User: A phenylalanine lies among the helices at this site on the core-binding (CB) domain-containing protein from Citrobacter. What suits a minibinder here?

Target: MTRKVRTENFVKKMSYGTLRELFASFIVYKEREGHRSTVNEYKILLDQLIKRGLITGNETANEITPAQVTQWLQSWAKKGFLAQADKVRKKLHAVFAYGLVDDNDPLNSCA

Starting binder: EEEEEEEEEEEEIVELAFELLKEGGKEAEKLGKKLIKKLEKKLGGPLSPYKKALIFKIGALAFWEQVYKETKRRKEEEEEQ

Advisor: Every structure and effect on binding here is computed, not measured. Each variant changes the binder and is compared with the template, the best design so far.

User: Binder Ile55, in helix 2, touches target Leu100. Is the I55K variant predicted to bind more tightly?

Advisor: No, far less tightly, and it has no reliable placement. A charge probably suits this greasy contact poorly.

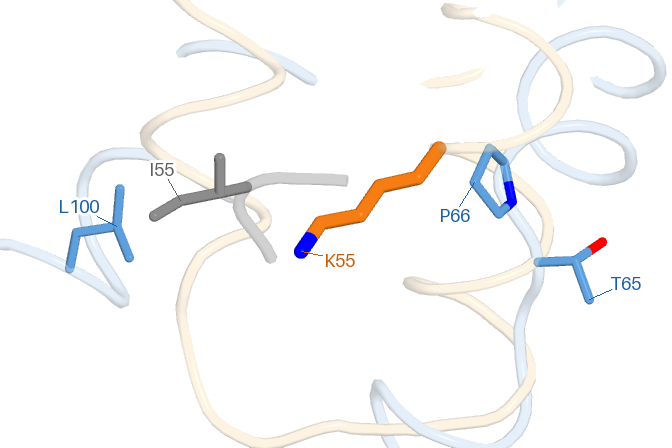
I55K laid onto the template's pose near target Leu100, with the old side chain gray, the new orange and target residues blue. Here and below, any dashes link polar atoms that lie close in one sampled model; the discussion ignores those that don't recur across predictions.

User: Glu65, in binder helix 2, forms a salt bridge with target Arg89. Can E65Q be regarded as beneficial?

Advisor: No, it is predicted to be inconsequential. Glutamine still rests against Arg89, so the charge pairing seems dispensable.

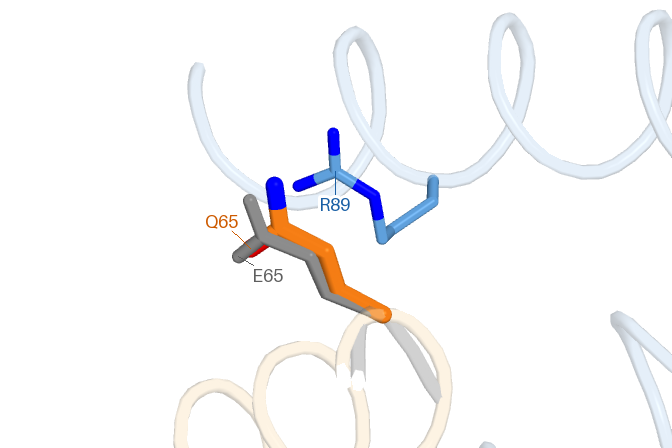
E65Q beside target Arg89.

User: Further along, binder Tyr68 meets target Leu82, Ala83 and Asp86. Claim: Y68R binds better. Agree or disagree?

Advisor: Disagree; it is modelled as about equal. Arginine keeps only Leu82, but a hydrogen bond to that residue's backbone may compensate.

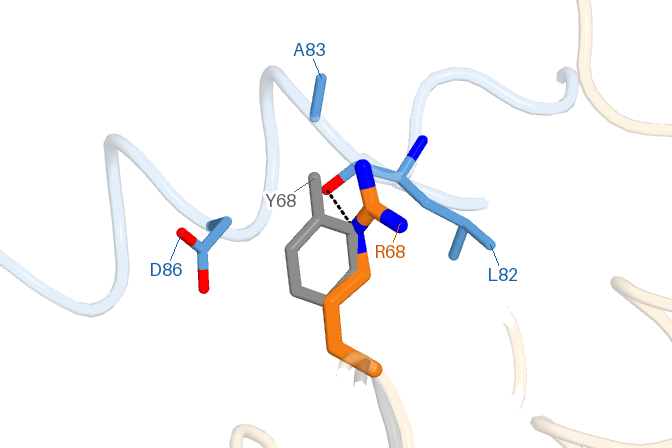
Y68R with target Leu82, Ala83 and Asp86.

User: In binder helix 1, Ile13 touches target Leu82, and Leu21 touches target Thr70 and Gln74. Is I13M+L21H harmful or helpful?

Advisor: Neither, by prediction. Methionine keeps Leu82 and histidine keeps only Thr70. Binder Glu10 gains hydrogen bonds to the target backbone at Leu82 and Ala83, perhaps offsetting lost packing.

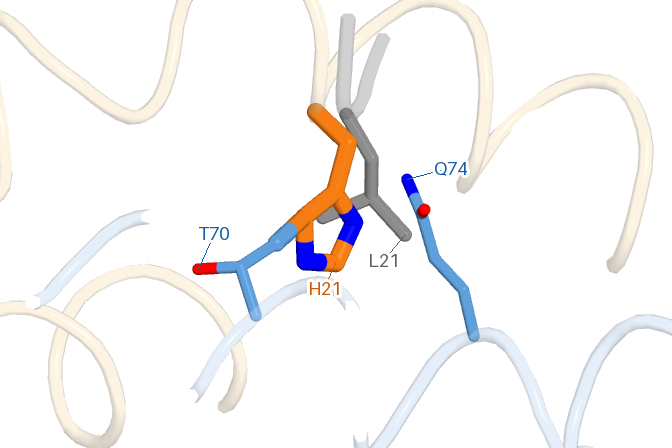
L21H with target Thr70 and Gln74.

User: In binder helix 2, Phe56 covers target Pro66, and Ile58 meets target His93 and Phe96. Does F56Y+I58T bind more tightly?

Advisor: No, less tightly in the prediction, with no dependable pose. Both changes add hydroxyls to largely nonpolar contacts, a plausible cost, though neither can be singled out.

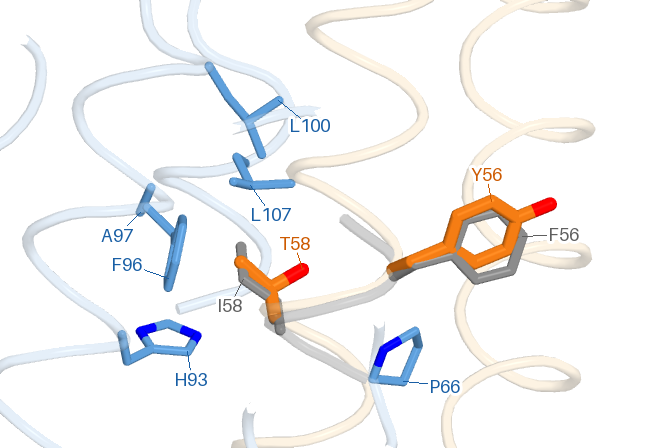
F56Y+I58T near target Pro66, His93 and Phe96.

User: Binder Leu43, in helix 1, lacks a steady target contact, while Ala60, in helix 2, sits against target Pro66 and Val69. Is L43I+A60Y beneficial?

Advisor: No, it is predicted to be strongly detrimental, and the pose becomes uncertain. Tyrosine may overfill the alanine's space, though L43I could contribute.

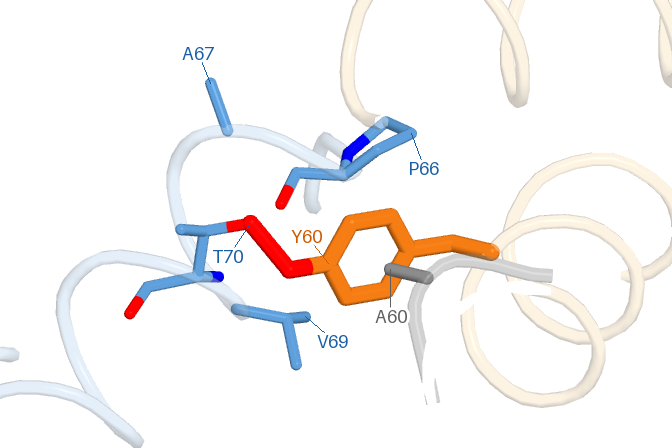
A60Y near target Pro66, Val69 and Thr70.

User: Back to binder Ile55, against target Leu100. Claim: I55L binds better. Agree?

Advisor: Agree, it is predicted to bind better, and I55L joins the template. Leucine touches the same Leu100, so the contacts don't explain the gain; its different branching may fit better while staying nonpolar.

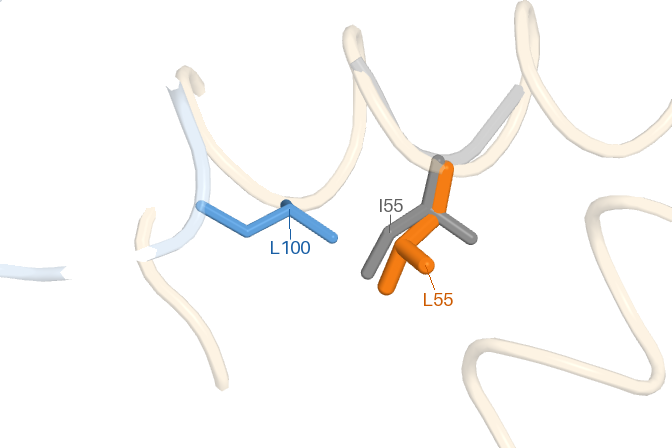
I55L beside target Leu100.

User: Binder Lys57, in helix 2, hydrogen-bonds to the backbone of target Ala61 and Ile64, and lies against both, plus Val69 and Phe96. Is K57Y harmful or helpful?

Advisor: Harmful, as modelled. Tyrosine keeps all those interactions, while binder Val14 loses target Leu82. The local contacts offer no explanation, though a rigid ring may be awkward here.

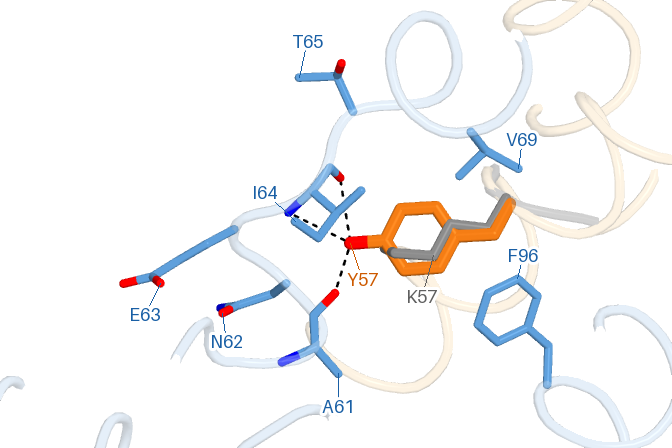
K57Y among target Ala61, Ile64, Val69 and Phe96.

User: Binder Ala28, in helix 1, only grazes target Pro66. Does A28G bind more tightly than the template?

Advisor: Yes, tighter binding is predicted, and A28G is carried forward. Glycine also just brushes Pro66, and binder Val14 loses target Leu82 here too, so the contacts leave the gain unexplained. Removing the methyl might let the helices settle differently.

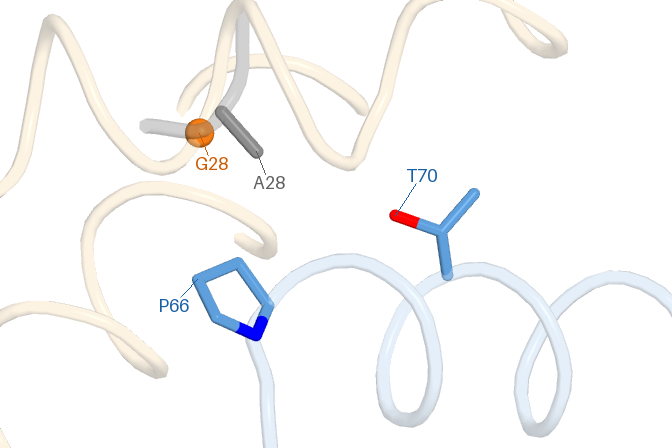
A28G near target Pro66 and Thr70.

User: Binder Lys57 still bonds to the target backbone at Ala61 and Ile64. Can K57M be regarded as beneficial?

Advisor: No, its computed effect is inconsequential. Methionine keeps the packing without the hydrogen bonds, suggesting that they and the charge add little.

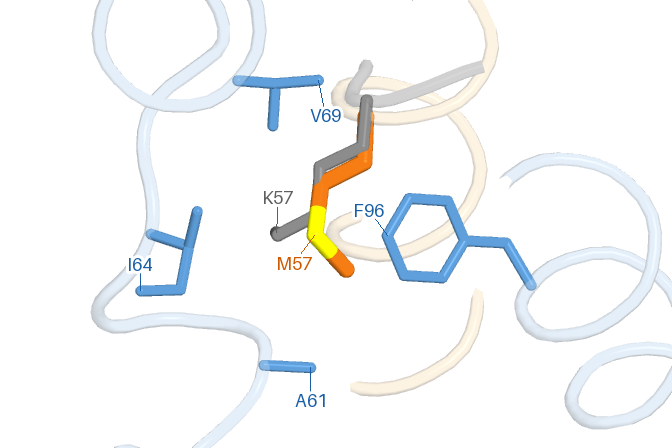
K57M among target Ala61, Ile64, Val69 and Phe96.

User: Binder Ala17, in helix 1, scarcely reaches target Leu82. Claim: A17Y is a better binder. Agree or disagree?

Advisor: Disagree; it is expected to bind worse. Tyrosine reaches target Ala77 and Leu82, and binder Phe18 gains target Gln74, but binder Ala60 loses target Val69. The ring may crowd its present neighbors, or its hydroxyl may be poorly accommodated.

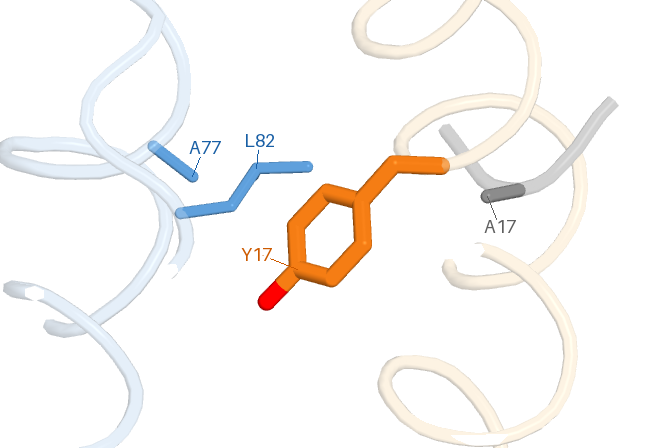
A17Y with target Ala77 and Leu82.

User: Binder Lys57 spans target Ala61, Ile64, Val69 and Phe96. Is K57A harmful or helpful?

Advisor: Neither, the prediction suggests. Alanine retains only Phe96, so this well-connected lysine apparently contributes little overall.

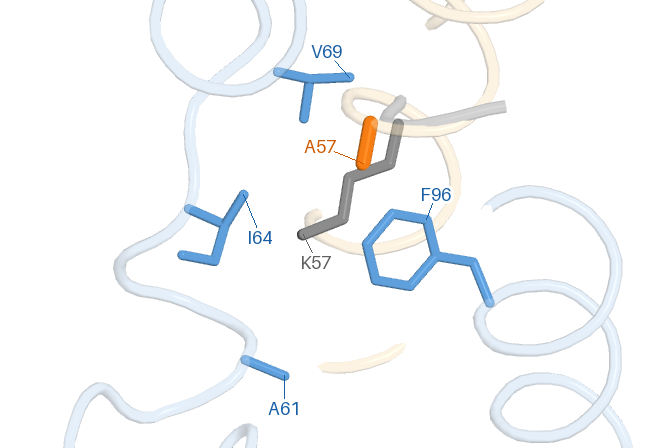
K57A with target Ala61, Ile64, Val69 and Phe96.

User: Binder Gly25, in helix 1, skims target Pro66, Ala67 and Thr70, and binder Pro49, in helix 2, skims target Asn62. Does G25M+P49H bind more tightly?

Advisor: No, far less tightly, as computed. Methionine meets Ala67 and histidine hydrogen-bonds to Asn62. Binder Leu54 gains target Ala61, but binder Ala60 loses target Val69. Added bulk may shift the binder, though either change could be responsible.

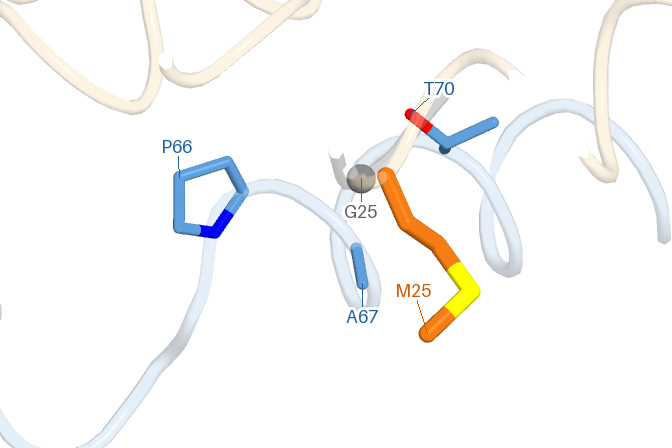
G25M near target Pro66, Ala67 and Thr70.

User: Binder Ala17 grazes target Leu82, while Trp64, in binder helix 2, contacts target Leu73, Gln74, Ala77, Leu82, Ala85 and Arg89. Is A17F+W64F beneficial?

Advisor: Yes, a large benefit is predicted, and both enter the template. Binder Phe64 keeps Leu73, Ala85 and Arg89, while binder Phe17 takes over Ala77 and Leu82. Binder Phe18 and Leu21 gain target Gln74. The smaller ring at 64 may make room for a ring at 17, which would fit the A17Y result, but neither change is tested alone.

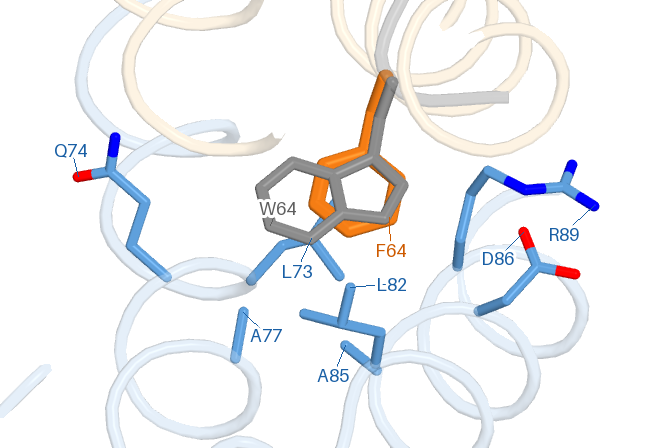
W64F among target Leu73, Ala77, Leu82, Ala85 and Arg89.

User: Binder Gln66, in helix 2, has no lasting target contact. Claim: Q66M binds better. Agree?

Advisor: Disagree; predicted binding is about equal. Methionine finds no steady partner either, probably because the position lies outside the interface.

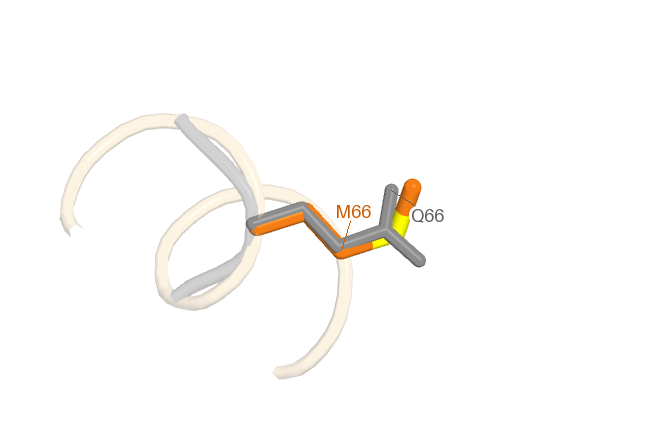
Q66M, with no target residue close enough to draw.

User: Binder Phe18, in helix 1, lies along target Gln74, Ala77 and Lys78. Is F18W harmful or helpful?

Advisor: Harmful, according to the prediction. Tryptophan keeps Gln74 and Lys78 but loses Ala77; its larger ring may fit this helix surface poorly.

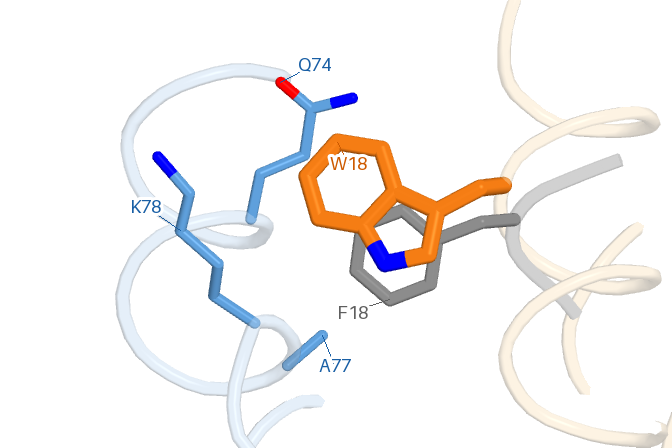
F18W with target Gln74, Ala77 and Lys78.

User: With binder Phe18 on that same patch, does F18L bind more tightly?

Advisor: No, just as tightly, as modelled. Leucine keeps only target Lys78, and binder Phe64 gains target Asp86. Since leucine also gives up Ala77, bulk is the likelier problem with tryptophan.

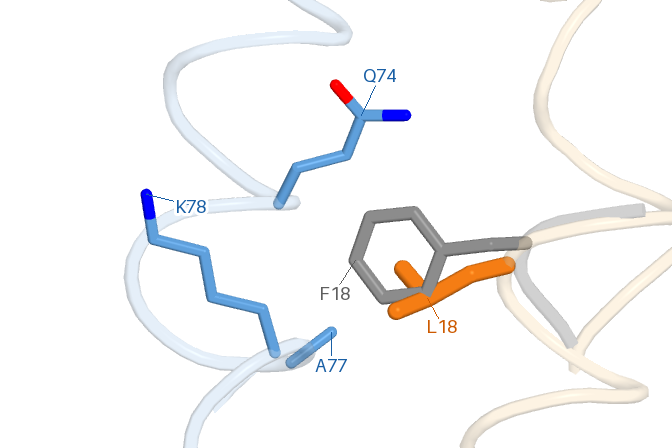
F18L with target Gln74, Ala77 and Lys78.

User: Binder Lys51, in helix 2, leans on target Leu100 and forms a salt bridge with target Asp102. Can K51L be regarded as beneficial?

Advisor: No, it is predicted to be severely detrimental. Leucine keeps Leu100 and adds target Phe10, but the salt bridge disappears, and binder Ala60 loses target Val69. With target Asp105 also nearby, this spot probably prefers a positive charge.

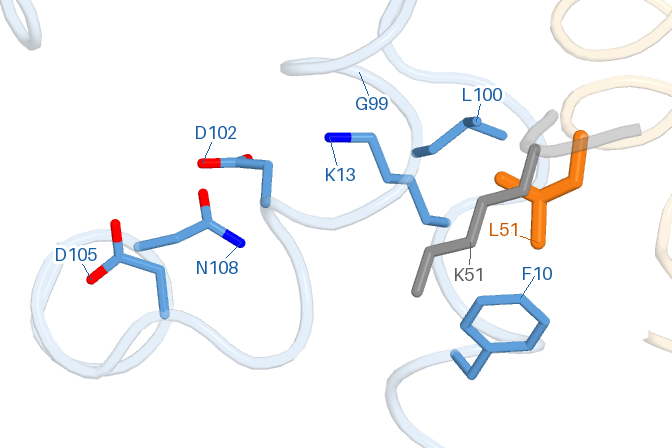
K51L near target Phe10, Leu100, Asp102 and Asp105.

User: Which design is best overall?

Advisor: The one carrying A17F+A28G+I55L+W64F, predicted to bind far better than the start.

Its sequence: EEEEEEEEEEEEIVELFFELLKEGGKEGEKLGKKLIKKLEKKLGGPLSPYKKALLFKIGALAFFEQVYKETKRRKEEEEEQ

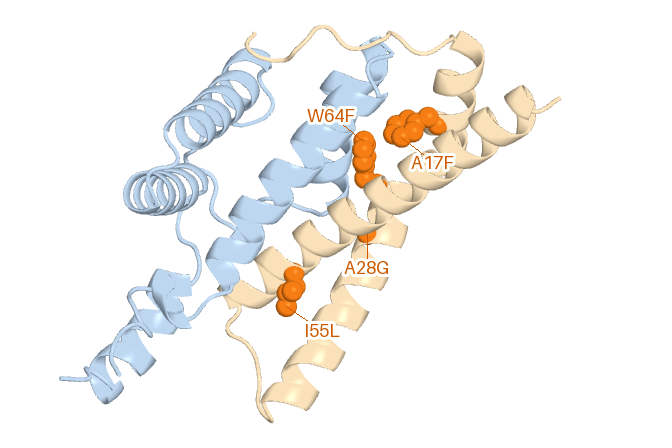
The final complex, with the target pale blue, the binder pale orange and side chains that differ from the start as orange spheres.

User: What does this target want from a binder?

Advisor: The predictions favor a closely fitted nonpolar face with a positive charge at one end. In binder helix 2, that means Lys51 beside target Asp102, and leucine at 55 against target Leu100. Binder Leu54, Ile58 and Leu61 surround target Phe96, though none is changed alone. Across the two helices, they favor binder Phe17 and Phe64 together, covering target Leu73, Ala77, Leu82 and Ala85.

The binder's salt bridge at 65 and hydrogen bonds at 57 appear optional, and position 18 accepts phenylalanine or leucine. The predictions disfavor lysine at 55, leucine at 51, tyrosine at 57, tryptophan at 18, and tyrosine at 17 alongside Trp64. More tentatively, since these changes come in pairs, they disfavor bulk at 25 or 60 and added polarity at 56 or 58.